Interviewer: The target is tRNA 2-thiouridine synthesizing protein E from Paucidesulfovibrio.

Target sequence: MATVEFNGKSFEVDEDGFLQSFDGWNPDWVEYVKEQEGIAEITDDHQKVIEFLQDYYKKNGIAPMVRILSKVTGFKLKQIYELFPSGPGKGACKMAGLPKPTGCV

Starting binder: DNYTYFEKLLDELDKIIFNFYHKHNISREEATEKLLEAFKKIDDEEDKKEFIEIVYANADWGYIDEEIFKIFLKKVLAL

In silico complex, binder last:
């Protein structure tokens, strides 16, 4: 159990740097992850992805599958990797405060 | 938009992943074979690349494990 301090706020993170709980998410988390990823600015396109991921997670209890994200946002997979260099899971879901994706549950 | 044959194959890809990850209805081996069967139906080289990239993204995202993608890719390269 680790704690990240950023912008006067504390965030509980797991061993991979994901938030322990979505309840701990706030907009400063986006700025923290932006700096970790080397993203210059959070654009409207980034916000669109983050908001969709959060809304979907709140309704369904899981992150959307890749093509659902792409279809609803209108971003091709290549564009998602351009927005989030670490990809839709380790980049976008992490920034949105969603739990770490796993291949087996 | 166009309801292409390739888009139908991508819908099949989604069903395979859903059955593996969410329903636990098929094994790792069965999921891999079904992905390969769908891939073999693709004629266009750009569509083949896109299919492979989507399978990779599902592994990277965590909906399938890297072993499924590794075996899938190995079989694709052997065609």
């Amino acid at each position: 159990m680790a704690t990240v301090e950023f912008n006067g706020k504390s965030f509980e993170v797991d061993e991979d740097g994901f938030l322990q709980s979505f309840d701990g998410w706030n907009p400063d988390w986006v700025e923290y992850v932006k700096e970790q990823e080397g993203i210059a600015e959070i654009t409207d396109d980034h916000q669109k992805v983050i908001e969709f991921l959060q809304d979907y997670y709140k309704k369904n209890g899981i992150a959307p599958m890749v093509r659902i994200l792409s279809k609803v946002t209108g971003f091709k997979l290549k564009q998602i990797y351009e927005l989030f260099p670490s990809g839709p899971g380790k980049g976008a879901c992490k920034m949105a405060g969603l739990p770490k994706p796993t291949g087996c549950v | 938009d166009n309801y292409t044959y390739f888009e139908k194959l991508l819908d099949e890809l989604d069903k395979i992943i859903f059955n593996f990850y969410h329903k636990h209805n098929i094994s790792r081996e069965e999921a891999t074979e079904k992905l390969l069967e769908a891939f073999k139906k693709i004629d266009d080289e750009e569509d083949k690349k896109e299919f492979i990239e989507i399978v990779y993204a599902n592994a990277d995202w965590g909906y399938i494990d890297e072993e499924i993608f590794k075996i899938f890719l190995k079989k694709v390269l052997a065609l």

Designer: All structures and binding changes here come from computed predictions, not measurements.

Interviewer: Leu10Glu with Asp14Glu in the binder: keep or toss?

Designer: Toss; predicted binding worsens sharply. In the binder's first helix, Leu10 rests against target Arg67 and Asp14 forms a salt bridge with it. The variant cannot be placed reliably, so suitable charge alone seems insufficient.

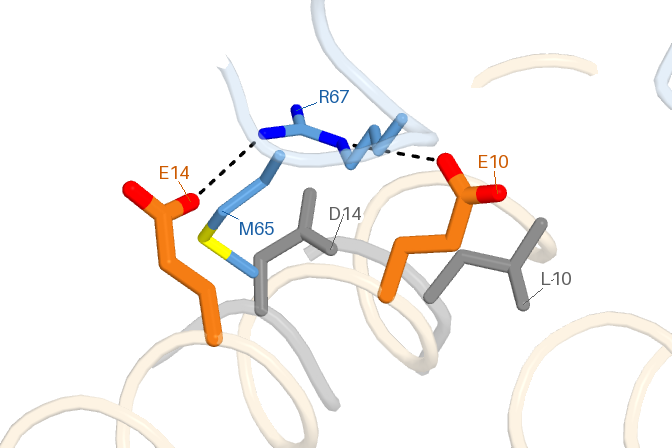
Leu10Glu and Asp14Glu beside target Met65 and Arg67, with old side chains gray, new ones orange and target residues blue. Dashes in these pictures mark polar contacts in a single prediction; the text counts only contacts that most of the models share.

Interviewer: Do Asp14Ala and Asp60Ser reduce affinity?

Designer: Yes, predicted affinity falls steeply, and the docking becomes uncertain. The replacements remove acids that pair with target Arg67 and Lys90, respectively; either loss could matter.

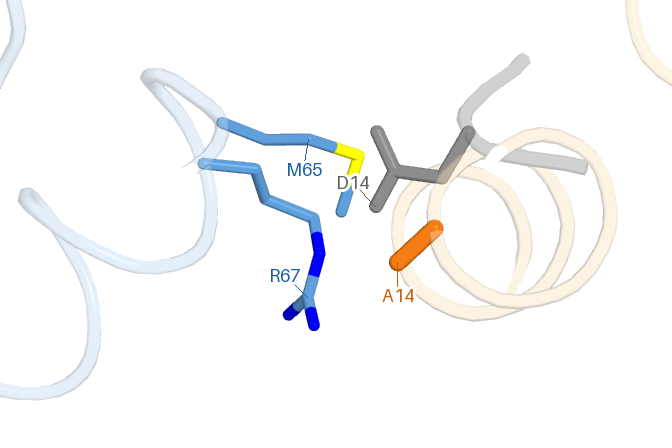
Asp14Ala near target Met65 and Arg67.

Interviewer: Is binding enhanced by Leu10Gly with Phe20His?

Designer: No, it is predicted to diminish, with no dependable placement. Phe20 has no stable target contact, while glycine removes the side chain lying against target Arg67 and may destabilize the helix.

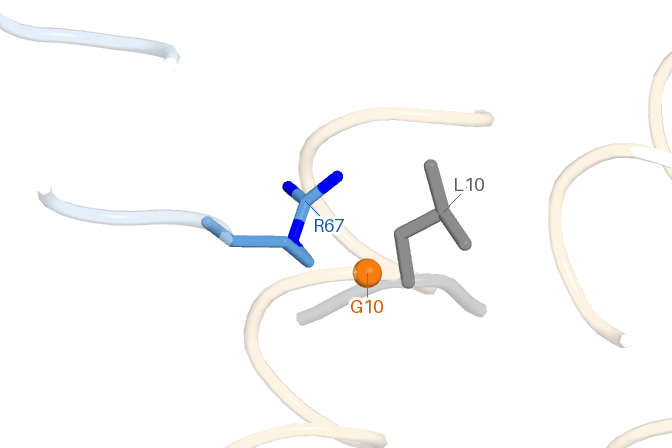
Leu10Gly beside target Arg67.

Interviewer: How do Ile17Met and Trp61Leu alter recognition?

Designer: Modelled recognition improves greatly, making this the reference. In the third helix, Trp61 spreads across target residues including Pro64, Val66, Pro88 and Cys93; leucine nestles against Met65, Val66 and Pro88. Binder Asn58 gains a hydrogen bond to target Val66's backbone, perhaps because the smaller neighbor lets the helix settle. Met17 only grazes target Met65, where isoleucine rested, but the credit cannot be divided.

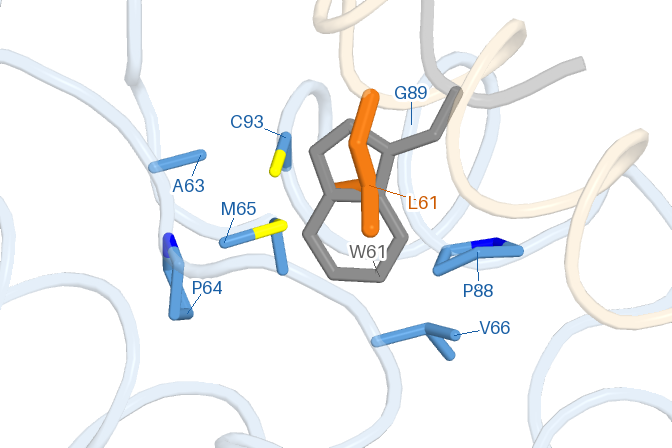
Trp61Leu among target Met65, Val66, Pro88 and their neighbors.

Interviewer: Might Leu10Asn with Ala57Leu make a weaker binder?

Designer: Yes, much weaker in the prediction, with no trustworthy arrangement. Binder Ala57 fits against target Val66, Leu77 and Pro88, where leucine may be too large. Asparagine also removes the hydrophobic contact with target Arg67.

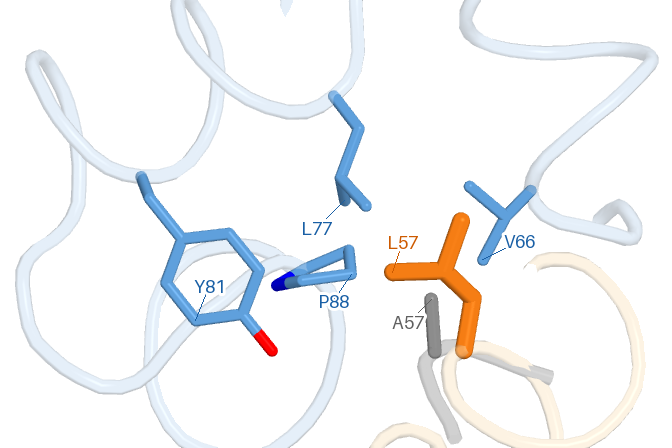
Ala57Leu near target Val66, Leu77, Tyr81 and Pro88.

Interviewer: Could Tyr21Asp and Leu61Phe cost some grip?

Designer: Yes, the computed grip loosens greatly. Position 21 loses target Ile62, while phenylalanine leaves target Met65 for Gly89 and Cys93. Binder Asp60 loses its hydrogen bonds to the backbone of target Gly89 and Lys90, suggesting the ring displaces it.

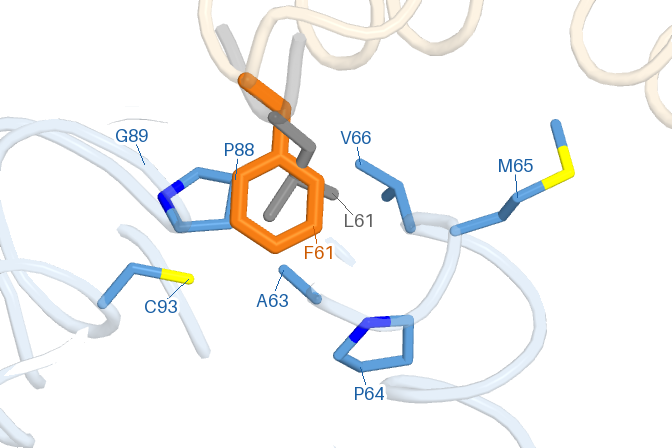
Leu61Phe among target Met65, Val66, Pro88, Gly89 and Cys93.

Interviewer: Tyr21Lys, Glu37Asp and Glu53Asp: keep or toss?

Designer: Keep; predicted binding improves, and this becomes the reference. Tyrosine lies against target Ile62 and Gly103, whereas lysine hydrogen-bonds to target Thr102. That plausibly helps, though it is not tested alone. Position 37 stays off the interface, and position 53 still just brushes target Leu77.

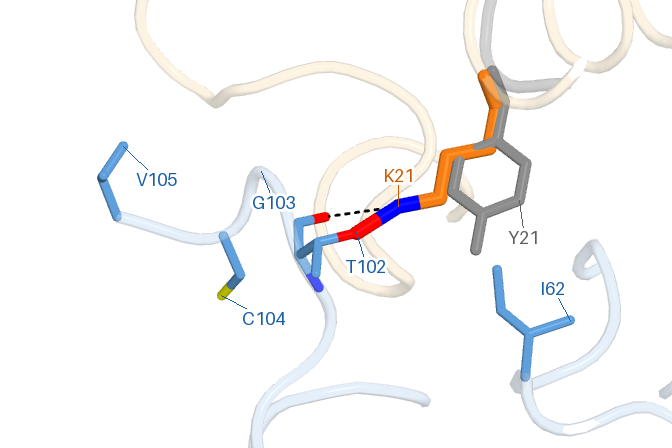
Tyr21Lys near target Ile62, Thr102 and Gly103.

Interviewer: Do Leu10Glu and Lys21Gln reduce affinity?

Designer: Yes, modelled affinity drops markedly. Glu10 still reaches target Arg67, but Gln21 loses the bonds to target Thr102. The binder's third helix also gives up contacts with target Met65, Val66 and Arg67.

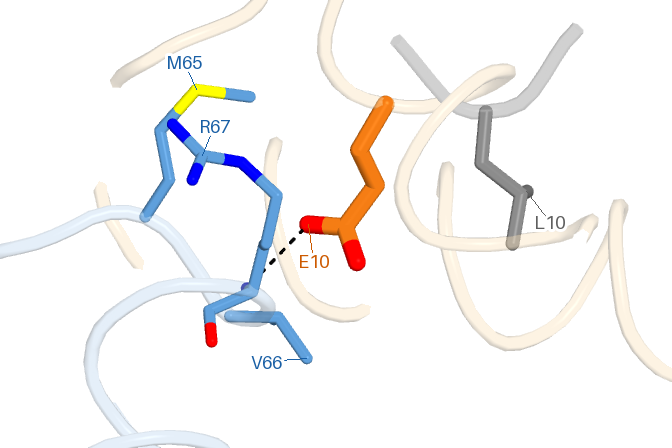
Leu10Glu beside target Met65, Val66 and Arg67.

Interviewer: Is binding enhanced by Phe18Pro with Asn58Gln?

Designer: No, it is predicted to be greatly diminished. Gln58 preserves asparagine's contacts with target Met65 and Val66. Phe18 only skims Met65, but proline probably distorts the first helix, and binder Asp14 loses touch with that methionine.

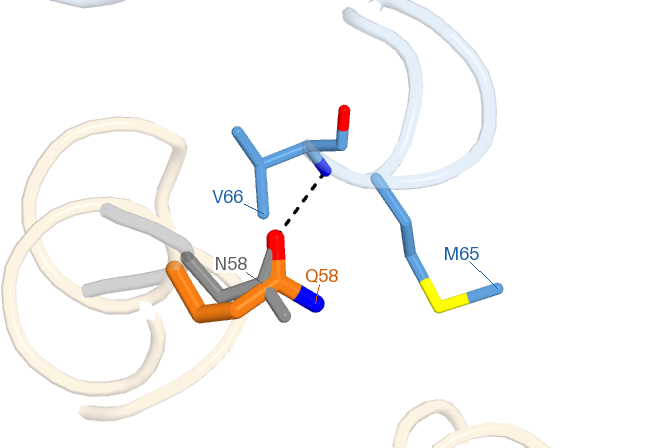
Asn58Gln beside target Met65 and Val66.

Interviewer: How do Tyr5Lys and Leu61Trp alter recognition?

Designer: Computed recognition worsens considerably. Position 5 makes no lasting contact either way. Tryptophan abandons target Met65, Val66 and Pro88 for Ala63, Gly89, Cys93 and Pro101, and binder Asp60 loses its bond to Gly89. Again, a large ring seems to fit poorly.

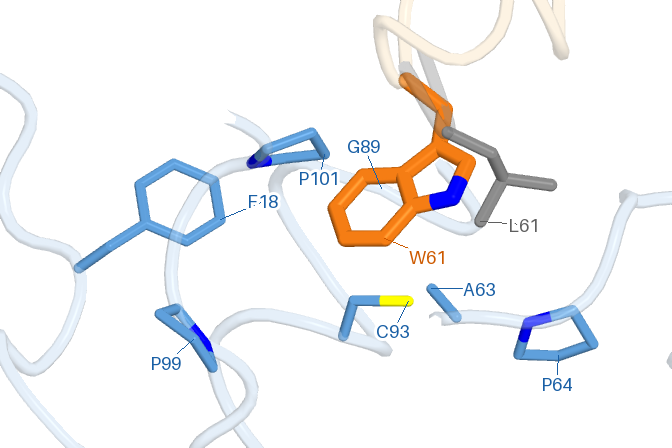
Leu61Trp near target Ala63, Gly89, Cys93 and Pro101.

Interviewer: Would Ala57Asn with Leu61Gln make a weaker binder?

Designer: Yes, a far weaker one is expected, and its position is unresolved. Both replacements put polar amides where nonpolar side chains meet target Val66 and its surroundings, probably a costly place to bury them.

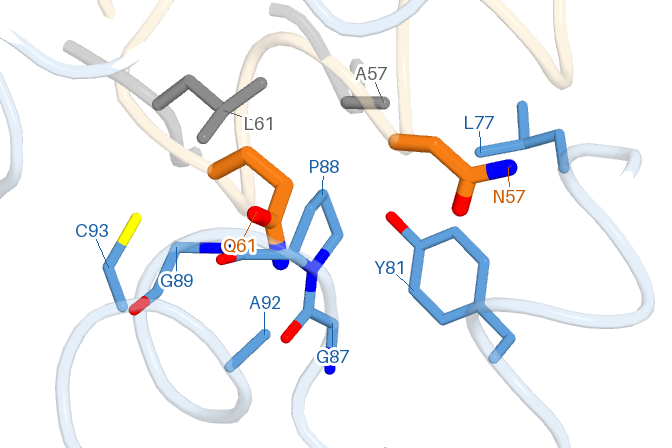
Ala57Asn and Leu61Gln laid onto the earlier pose, near target Leu77, Tyr81 and Pro88.

Interviewer: Could Leu10Gln, Asn58Phe and Tyr63Val cost some grip?

Designer: Yes, the predicted grip loosens severely, leaving no credible docking. Beyond losing Leu10, the binder gives up side chains that can hydrogen-bond to the target backbone: Asn58 at Val66, and the loop residue Tyr63 at Ala63.

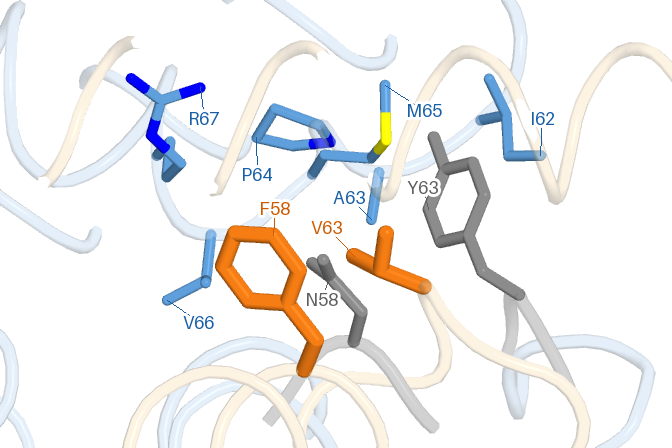
Asn58Phe and Tyr63Val laid onto the earlier pose, along target Ile62 to Arg67.

Interviewer: Asp11Arg with Asp14Glu: keep or toss?

Designer: Toss; modelled binding is much worse. Glu14 keeps the salt bridge to target Arg67, but Arg11 replaces an attraction with positive charge near target Arg67 and Lys71. Repulsion may explain why binder Leu10 and Ile54 also lose Arg67.

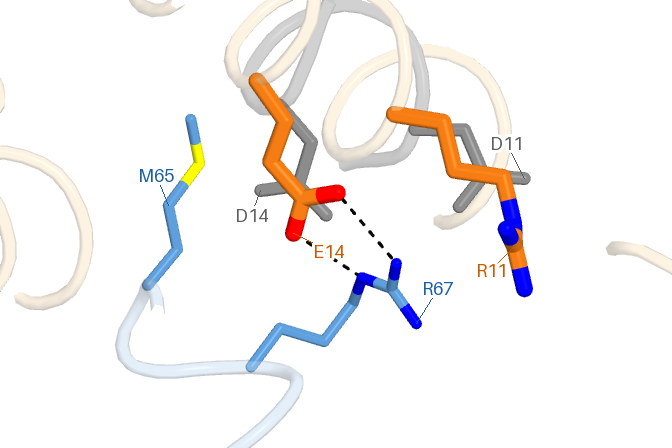
Asp11Arg and Asp14Glu near target Met65 and Arg67.

Interviewer: Do Phe20Trp and Leu73Met reduce affinity?

Designer: No, predicted affinity rises, and this becomes the reference. Neither position touches the target steadily, before or after, so any effect is presumably indirect. Elsewhere, binder Ala57, Tyr63 and Glu66 gain contact with target Pro88, Ala63 and Val105, respectively.

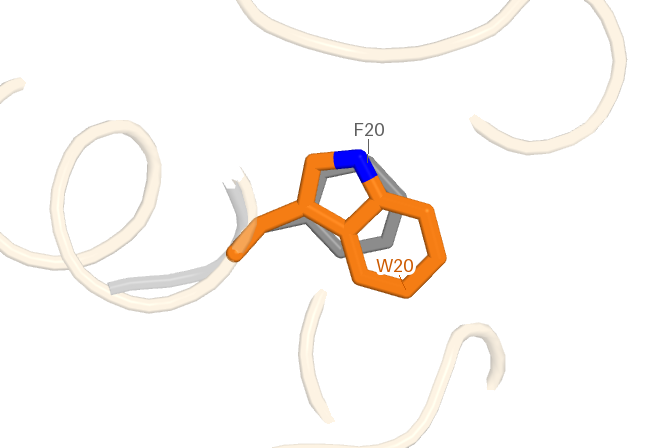
Phe20Trp, with no target residue close enough to be drawn.

Interviewer: Is binding enhanced by Leu10Lys with Lys21Leu?

Designer: No, computed binding is strongly diminished. Lys10 hardly reaches target Arg67, whose charge it shares, and leucine's side chain cannot maintain the hydrogen bond to target Thr102.

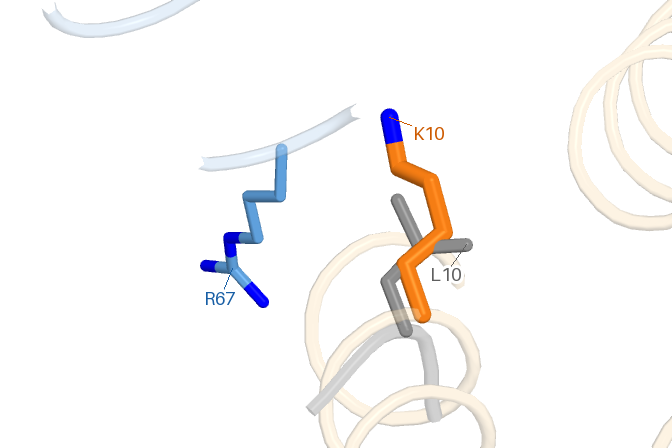
Leu10Lys beside target Arg67.

Interviewer: How do Asn58Trp and Ala59Ser alter recognition?

Designer: Predicted recognition worsens substantially. Tryptophan stays against target Met65 but loses the bond to Val66's backbone, and position 59 loses its faint contact with target Gly103 and Cys104. Binder Lys21 also releases target Thr102, suggesting the bulk shifts the binder.

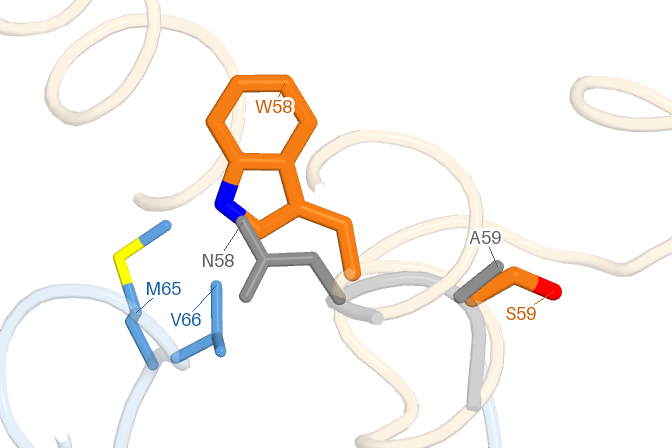
Asn58Trp and Ala59Ser near target Met65 and Val66.

Interviewer: Might Met17Val with Leu61Lys make a weaker binder?

Designer: Yes, far weaker as modelled, with no convincing placement. Met17 has little target contact to lose. The likelier problem is lysine's charge at the hydrophobic patch of target Met65, Val66 and Pro88.

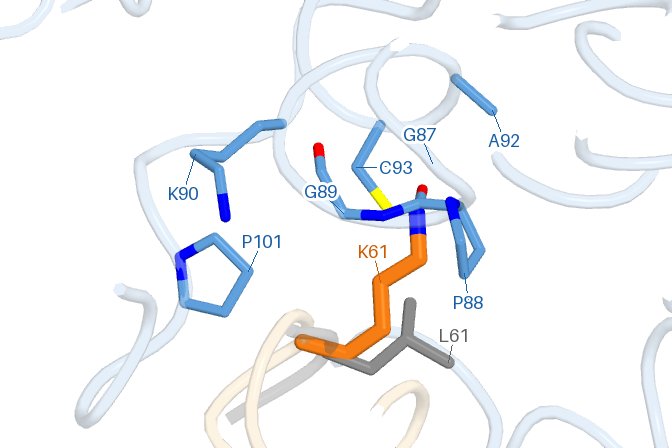
Leu61Lys laid onto the earlier pose, near target Pro88, Gly89 and Lys90.

Interviewer: Could Lys21Gln and Ile64Val cost some grip?

Designer: Yes, the expected grip loosens greatly. Glutamine again fails to hold target Thr102, and valine loses isoleucine's slight contact with target Gly103. Binder Ala57 also parts from target Pro88.

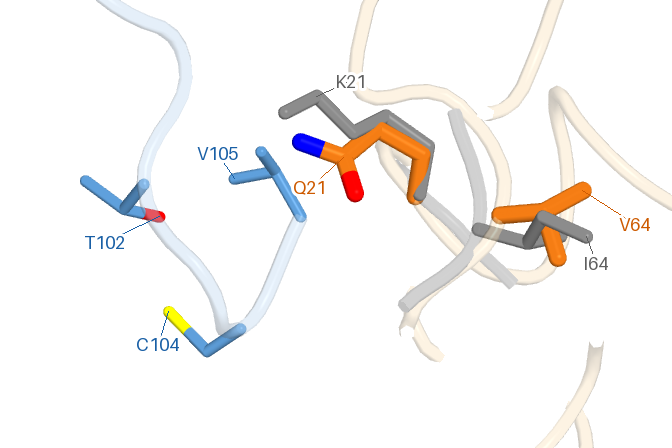
Lys21Gln and Ile64Val near target Thr102, Cys104 and Val105.

Interviewer: Which design comes out best?

Designer: The one carrying Ile17Met, Phe20Trp, Tyr21Lys, Glu37Asp, Glu53Asp, Trp61Leu and Leu73Met. It is predicted to bind far better than the start, with a confidently modelled interface.

Final sequence: DNYTYFEKLLDELDKIMFNWKHKHNISREEATEKLLDAFKKIDDEEDKKEFIDIVYANADLGYIDEEIFKIFMKKVLAL

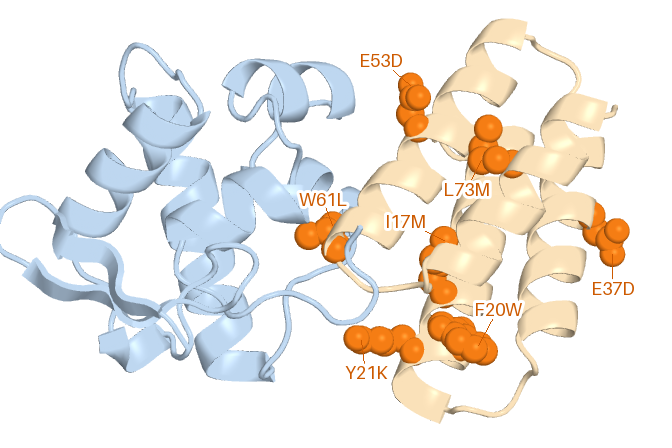
The final complex, with the target pale blue, the binder pale orange and side chains that differ from the start as orange spheres.

Interviewer: What does this target want from a binder?

Designer: The predictions favor surrounding target Arg67 with the binder's hydrophobic Leu10 and Ile54 and acidic Asp11 and Asp14. Against the nonpolar surface of target Met65, Val66, Leu77 and Pro88, they favor a small Ala57 and an aliphatic Leu61.

They also favor well-placed polar partners: binder Asn58 for target Val66's backbone, Tyr63 for Ala63's backbone, Asp60 for Gly89 and Lys90, and Lys21 for Thr102.

Every step combines replacements, so individual effects remain inferences. Still, the predictions argue against positive charge near target Arg67 and, in the binder, against losing Leu10 or Lys21, proline within the first helix, bulk at 57 or 58, and aromatic, polar or charged side chains at 61.